Substitutions in a minibinder against a GspE N-terminal domain-containing protein

Target sequence: MKGMERITTVRLAEALSQAAAVPNEKITEALYQQDSTGVPFPELLVEGGDISEWDLAKLVVQHFQLPFLMASNFQIDPNAVACLPEEFLFEHRMLPLHVLGTTLTVSMPVLVTHKVLQEAQQLSSKNLFPIVGLGSENLRFLYELFPSHPRDGDDRRRKQLEKRGTGQSGDSWESIFDVGDQEVLKDLGL

Starting binder sequence: SSFSLSEFPFFPNKKEFIKAIKKMMKSVKKAIKKASGDSEESKKKREEAERELKFLKSLLKQVKQ

Here is the predicted structure of the unmutated complex.
Amino acid sequence: MKGMERITTVRLAEALSQAAAVPNEKITEALYQQDSTGVPFPELLVEGGDISEWDLAKLVVQHFQLPFLMASNFQIDPNAVACLPEEFLFEHRMLPLHVLGTTLTVSMPVLVTHKVLQEAQQLSSKNLFPIVGLGSENLRFLYELFPSHPRDGDDRRRKQLEKRGTGQSGDSWESIFDVGDQEVLKDLGL
Amino acid sequence: SSFSLSEFPFFPNKKEFIKAIKKMMKSVKKAIKKASGDSEESKKKREEAERELKFLKSLLKQVKQ
């Protein structure tokens, strides 16, 4: 597809390896975990501390020649934000910036999956026009827009579980469980 | 399992993103010309379109950096 960049698992893993951004052993382990759990491997690498969100975004933007947006440079359109549910925006760290007719311009991290993008189009009834942004920056703006949203949701609980020795390696049994993948539990006969 | 190997979204590359912005700007400029009357409805439509054009120009400027 001319002008549209598909970032496949193989292409991203290759880019990470070529840039020496992550040790090959960690890339291979994350790919295996993606296969068994369904959690996207770049999310596993970020959560495991193998690469920062910023370095991942910078690599993707540079390698795939994508535009990048710092949301702080824009006045966010409340009508665009209203196109998607608050809980959905926080869960996926998506920040709608502008709506023009049936087109919704959205800043989103590269960690957001294709299924999530399709769900966003169904929920908003808009054609999404995505641009790479930082999930942490988007989250900061979402809290400004929705100041009553709980700040210590799943991210805080996950960090607490990791500190209590259940996620110290990032590959721990309980860390995998705690991402909420009930499919993994069923595969293990639980 | 399916694990759907094309898990990550399509992103327009920089060139296609700029092209899309310019197409939107052209459409908005046409709307401004079309709302040239003196009615309150025409003035309101023109003001809205000018705000949209300002956003698109700002977006284009940032992406070109």

The target was a type II secretion system protein GspE N-terminal domain-containing protein from a Planctomycetota bacterium. Its site combined a largely hydrophobic strand surface, including Leu100, Phe129 and Ile131, with loops near the N-terminus and from Gln65 to Phe74. The 65-residue binder met it with an N-terminal loop and two helices. All complexes were modeled, and all binding outcomes were predictions rather than measurements.

The first step made Leu56→Ile and Ser58→Phe in the binder's second helix, where the original residues only grazed target Leu100 and Phe74, respectively. With these substitutions, predicted binding was diminished, and the starting sequence remained the working design. The variant could not be placed reliably. A β-branched residue in the helix or crowding by the new ring might have been responsible.

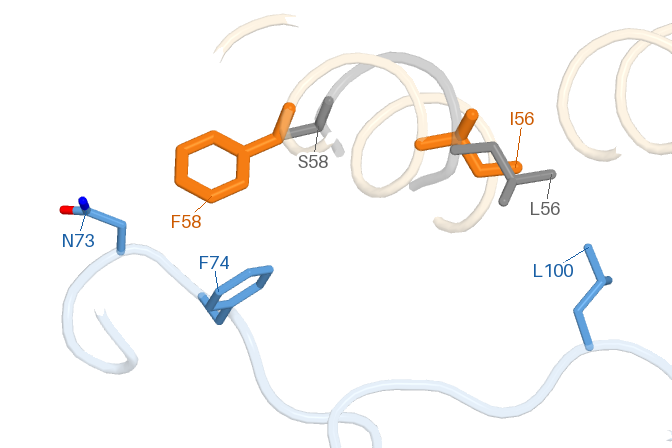
Leu56→Ile and Ser58→Phe near target Asn73, Phe74 and Leu100, with old side chains gray, new ones orange and target residues blue. Throughout, dashed lines are the polar contacts of just the one model drawn; only those that persist from model to model count as bonds in the text.

Met24→Thr changed a first-helix residue that lay against target Leu100, Thr103 and Phe129. The substitution reduced predicted binding and was dropped. No dependable bound arrangement emerged. Threonine, short and polar, probably could not match methionine's reach toward this patch.

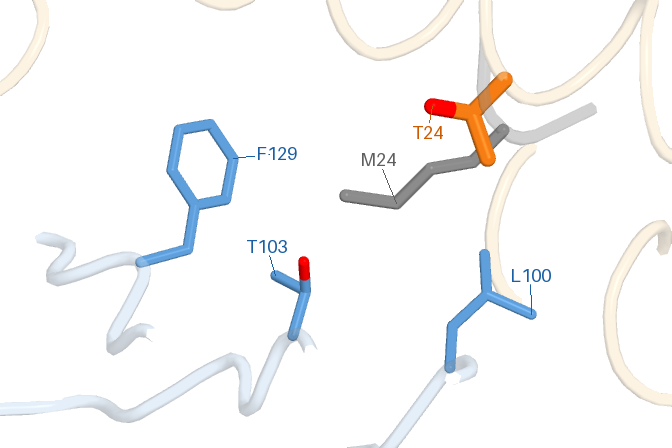
Met24→Thr beside target Leu100, Thr103 and Phe129.

Glu7→Gly and Phe8→Arg came together in the binder's loop. Glu7 had hydrogen-bonded to target Thr9 and, backbone to backbone, His114, while Phe8 touched target Ile7, Thr8 and Pro40 through Pro42. Relative to the working design, the pair was predicted to disfavor complex formation and was discarded. Its placement was uncertain; added flexibility or lost hydrophobic contact could have contributed.

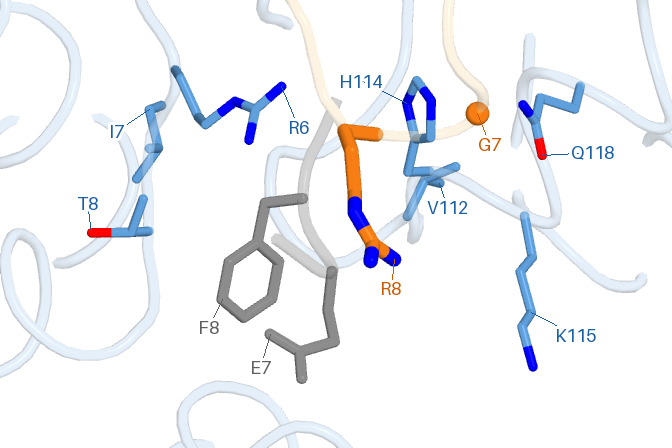
Glu7→Gly and Phe8→Arg, laid onto the earlier pose, near target Arg6, Ile7, Thr8 and His114.

The next step paired Phe10→Tyr in the loop with Glu16→Lys in the first helix. The old residues rested on target Arg6 and Gly3, respectively. Modeled binding appeared essentially unaffected, and neither substitution was kept. Tyr10 hydrogen-bonded to target Arg6 and touched His114, and Lys16 bonded to the backbone of target Lys2. Such bonds may have done little more than replace bonds to water.

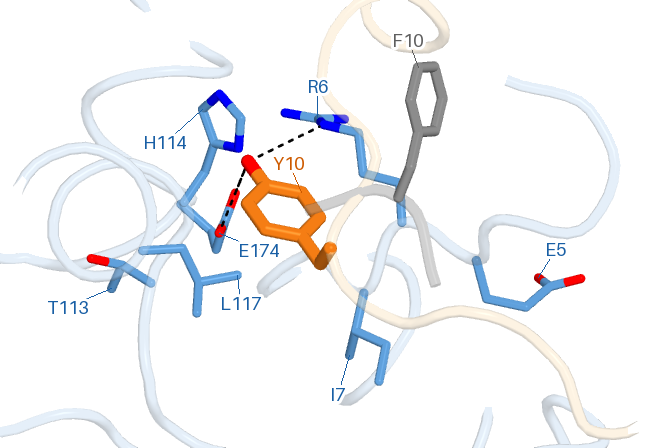
Phe10→Tyr near target Arg6 and His114, with the old binder laid onto the new pose.

Ser58→Gln lengthened the second-helix residue that had brushed target Phe74. It boosted predicted binding and entered the working design. Gln58 lay against that ring and hydrogen-bonded to the backbone of target Asn73, although binder Pro12 lost contact with target Phe129. Glutamine apparently supplied both the reach serine lacked and a polar tip that phenylalanine could not offer.

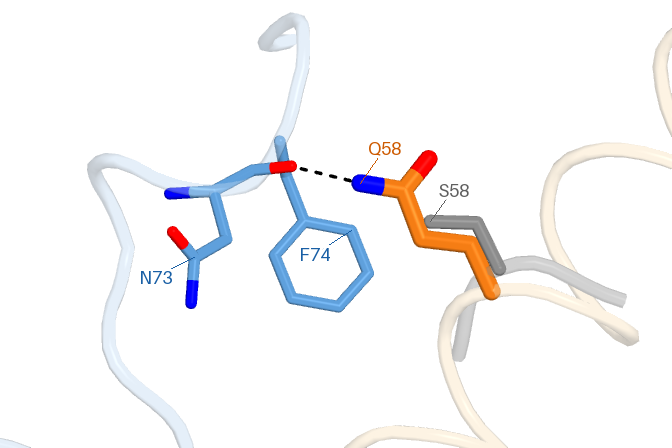
Ser58→Gln beside target Asn73 and Phe74.

Phe11→Tyr and Gln62→Tyr followed. In the loop, Phe11 shared a backbone hydrogen bond with target Glu5 and nestled among Leu66, Met108 and Pro130 through Val132. In the second helix, Gln62 touched target Leu69 and Phe74 and hydrogen-bonded to Asn73. The pair seemed to disfavor the modeled complex and was set aside. Tyr62 preserved its predecessor's contacts and added a bond to the target Met70 backbone, whereas Tyr11 gained target Ile7 but lost Met108 and Ile131. A hydroxyl may have suited that hydrophobic pocket poorly, though neither substitution was tested alone.

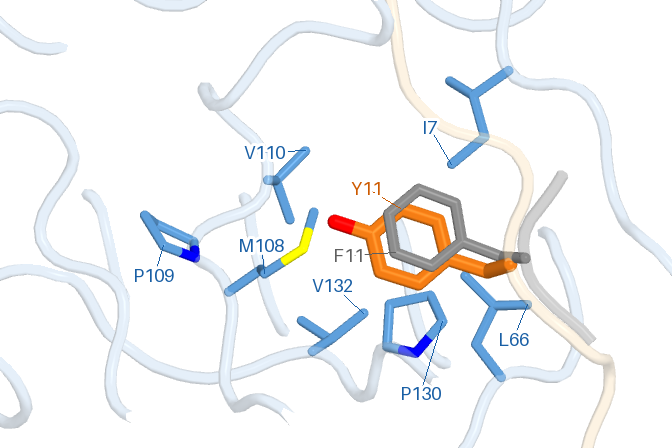
Phe11→Tyr among target Ile7, Leu66, Met108, Pro130 and Val132.

Ser4→Leu altered a loop residue with no persistent target contact, and Phe17→Met a first-helix residue lying on target Pro67, Phe129 and Ile131. In their presence, predicted binding was about the same, and the working design stood. Leu4 found no lasting partner, while Met17 retained the ring's partners, suggesting that aromaticity was dispensable there.

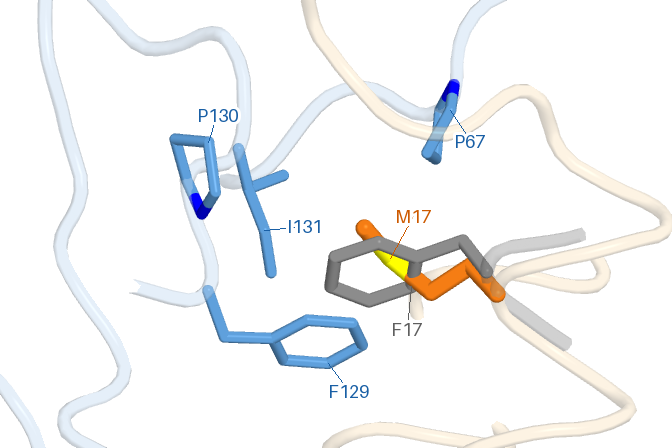
Phe17→Met against target Pro67, Phe129 and Ile131.

Gln62→Met replaced the binder amide that bonded to target Asn73 alongside Leu69 and Phe74. This lowered predicted binding and was not retained. The model gave no trustworthy placement. Loss of side-chain hydrogen bonding was a plausible cause, although the earlier variant containing Tyr62 had kept such bonding and still fallen behind.

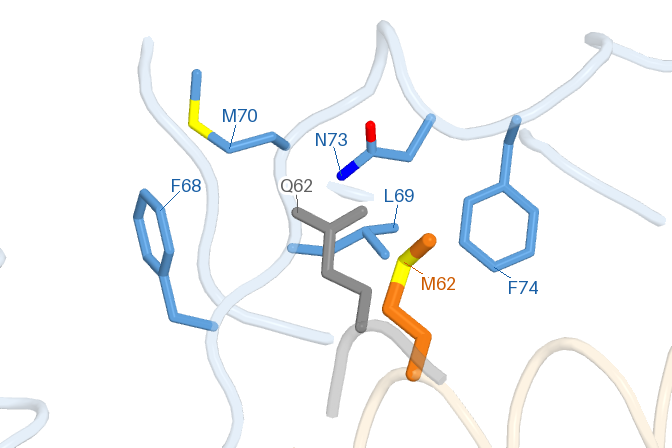
Gln62→Met near target Leu69, Met70, Asn73 and Phe74.

Ile21→Val shortened a first-helix side chain resting on target Phe129. Computed complex formation seemed unaffected, and isoleucine stayed. The binder shifted, with Val21 still on the same ring and binder Glu52 gaining a hydrogen bond to target His98. The missing carbon apparently mattered little.

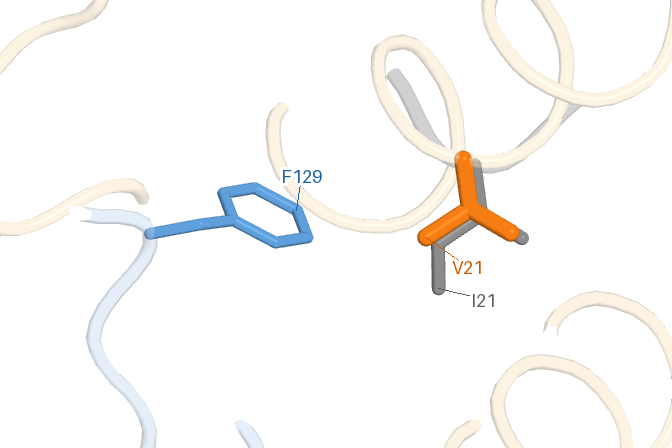
Ile21→Val beside target Phe129.

Phe8→Pro in the loop was combined with Glu52→Asp in the second helix. By then Phe8 only skimmed target Met4, while Glu52 leaned on target Leu100. With both present, predicted binding was greatly enhanced, and the variant became the working design. The binder shifted, and Asp52 hydrogen-bonded to target His98 while still touching Leu100. Pro8 made only glancing contact with target Arg6 and His114; binder Met24 left target Leu100, and binder Gln62 left target Leu69. Proline may have stiffened the loop, and the shorter carboxylate may have held its bond with less freedom to move. Neither could be credited alone, particularly as a bond to the same histidine had brought no gain in the preceding step.

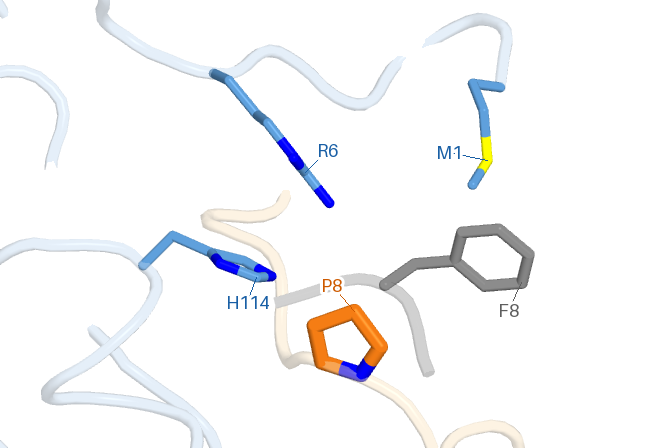
Phe8→Pro near target Met1, Arg6 and His114.

Phe17→Ile exchanged the first-helix ring on target Pro67, Phe129 and Ile131 for a branched aliphatic group. It did not appreciably alter predicted binding and was not adopted. Ile17 reached the same residues, again suggesting that hydrophobic character counted for more than exact shape.

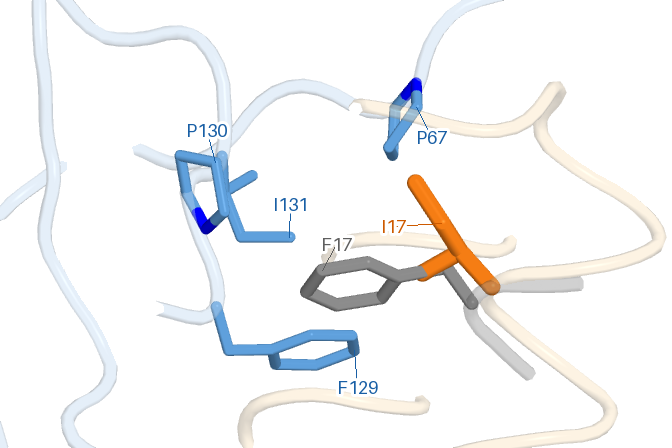
Phe17→Ile against target Pro67, Phe129 and Ile131.

Leu56→Pro fell within the second helix, where leucine now sat against target Leu100. Relative to the working design, it was predicted to strongly disfavor complex formation, and leucine was retained. Pro56 held no stable target contact, and binder Asp52 lost its bond to target His98. Proline lacks a backbone amide hydrogen and probably distorted the helix, besides removing a hydrophobic contact.

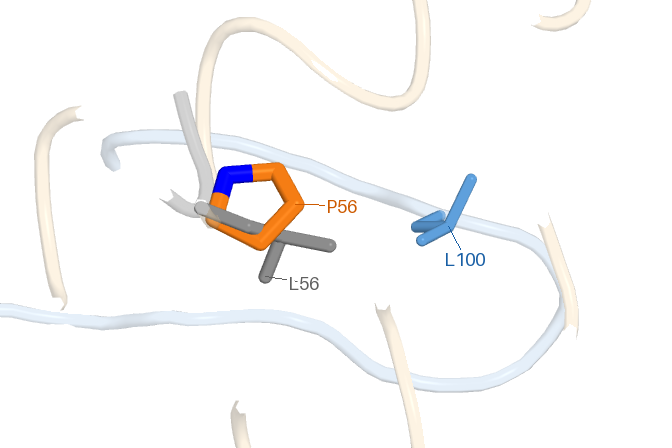
Leu56→Pro beside target Leu100.

Ile21→Leu moved the branch point of the first-helix side chain touching target Phe129. Modeled binding appeared unchanged, and the working design stood. Leu21 kept that contact, binder Met24 and Val28 reached target Leu100, and binder Gln62 regained target Leu69. The contacts did not explain why no benefit followed.

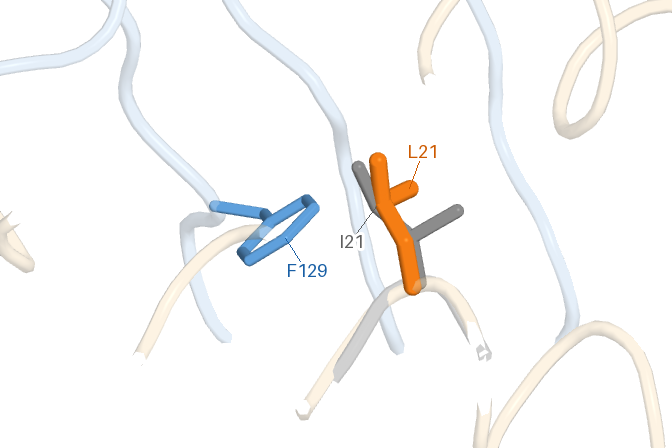
Ile21→Leu beside target Phe129.

Ser1→Asn, at the binder's unengaged N-terminus, accompanied a repeat of Phe17→Met over target Pro67, Phe129 and Ile131. The pair made little difference to predicted binding and was not carried forward. Asn1 had no steady partner, Met17 covered the same patch, and binder Leu59 reached target Ile131. Methionine again seemed an adequate stand-in for the ring.

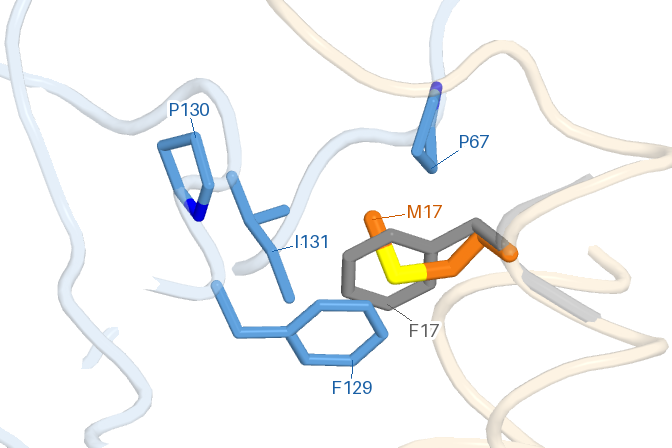
Phe17→Met with target Pro67, Phe129, Pro130 and Ile131.

Phe11→Ile and Pro12→Leu changed adjacent loop residues. At this stage both touched target Pro130, and Phe11 also met target Met108. Together they were predicted to favor complex formation, and both joined the working design. Ile11 fitted against target Leu66 and Met108 and restored the backbone hydrogen bond to Glu5 seen earlier. Leu12 lay on target Met4, and neither new residue kept the Pro130 contact. The pair may have let the loop settle along the target's N-terminal segment, but their separate contributions were unresolved.

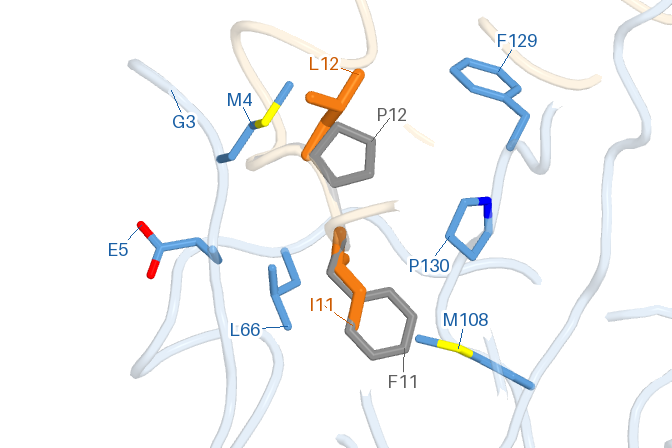
Phe11→Ile and Pro12→Leu among target Met4, Glu5, Leu66, Met108 and Pro130.

Pro8→Met replaced the loop proline, which had come to rest on target His114. With methionine there, predicted binding appeared unaffected, and proline stayed. Met8 only brushed target Arg6 and His114. This suggested that proline's rigidity was not essential, at least in the remodeled loop.

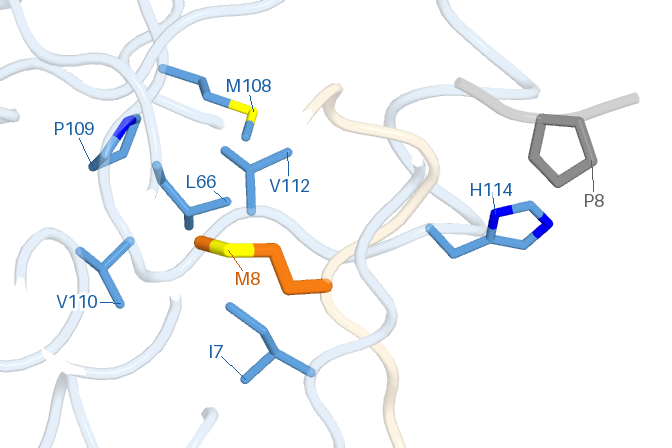
Pro8→Met near target Ile7, Met108 and His114, with the old binder laid onto the new pose.

Phe55→Trp and Leu59→Phe enlarged two second-helix residues. Both had touched target Phe74, and Phe55 also met target Leu97, His98 and Thr105. The substitutions did not noticeably change predicted binding and were left out. Trp55 added a hydrogen bond to the target Gln75 backbone, and Phe59 extended to target Leu69, Thr105 and Ile131. Losses elsewhere, including binder Leu56 on target Leu100 and binder Glu16 on target Gly3, may have offset these gains.

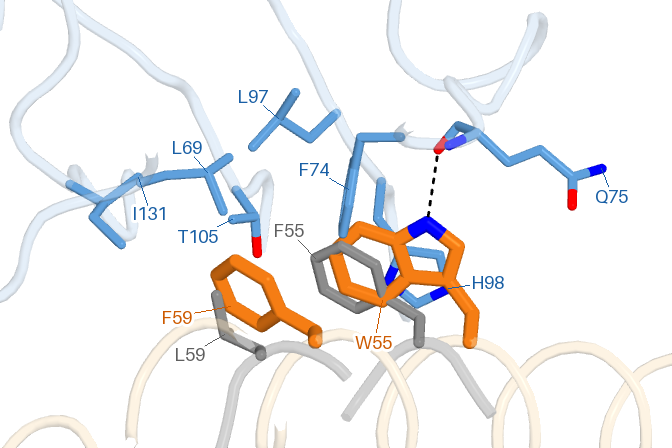
Phe55→Trp and Leu59→Phe near target Leu69, Phe74, Gln75, His98, Thr105 and Ile131.

The best design overall carried Phe8→Pro, Phe11→Ile, Pro12→Leu, Glu52→Asp and Ser58→Gln. Its predicted binding was far better than that of the starting binder, and its interface was modeled with confidence.

Final binder sequence: SSFSLSEPPFILNKKEFIKAIKKMMKSVKKAIKKASGDSEESKKKREEAERDLKFLKQLLKQVKQ

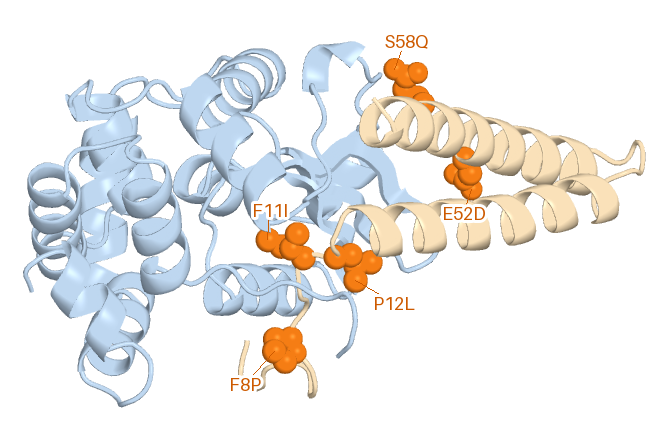
The whole final complex, with the target pale blue, the binder pale orange and side chains that differ from the start as orange spheres.

Taken together, the predictions favored a hydrophobic binding face edged by hydrogen bonds. In the binder's loop, they preferred the aliphatic pair Ile11 and Leu12 against target Leu66, Met108 and Met4. The backbones of binder Ile11, Asn13 and Lys14 bonded to target Glu5, Gly3 and Gln65, respectively, and position 8 accepted proline or methionine. The first helix covered target Phe129 with nonpolar side chains: phenylalanine, methionine or isoleucine at 17, isoleucine, valine or leucine at 21, and methionine at 24.

In the second helix, the favored arrangement placed hydrophobic residues at 55, 56 and 59 over the surface spanning target Phe74 and Leu100. Asp52, introduced together with Pro8, bonded to target His98 at one end, and Gln58 and Gln62 bonded to target Asn73 at the other. Extra bulk at 55 and 59 brought no predicted advantage. The predictions argued most strongly against proline at 56, and also against threonine at 24 and methionine at 62. Ile56 with Phe58, Gly7 with Arg8, and Tyr11 with Tyr62 were disfavored as pairs in the binder.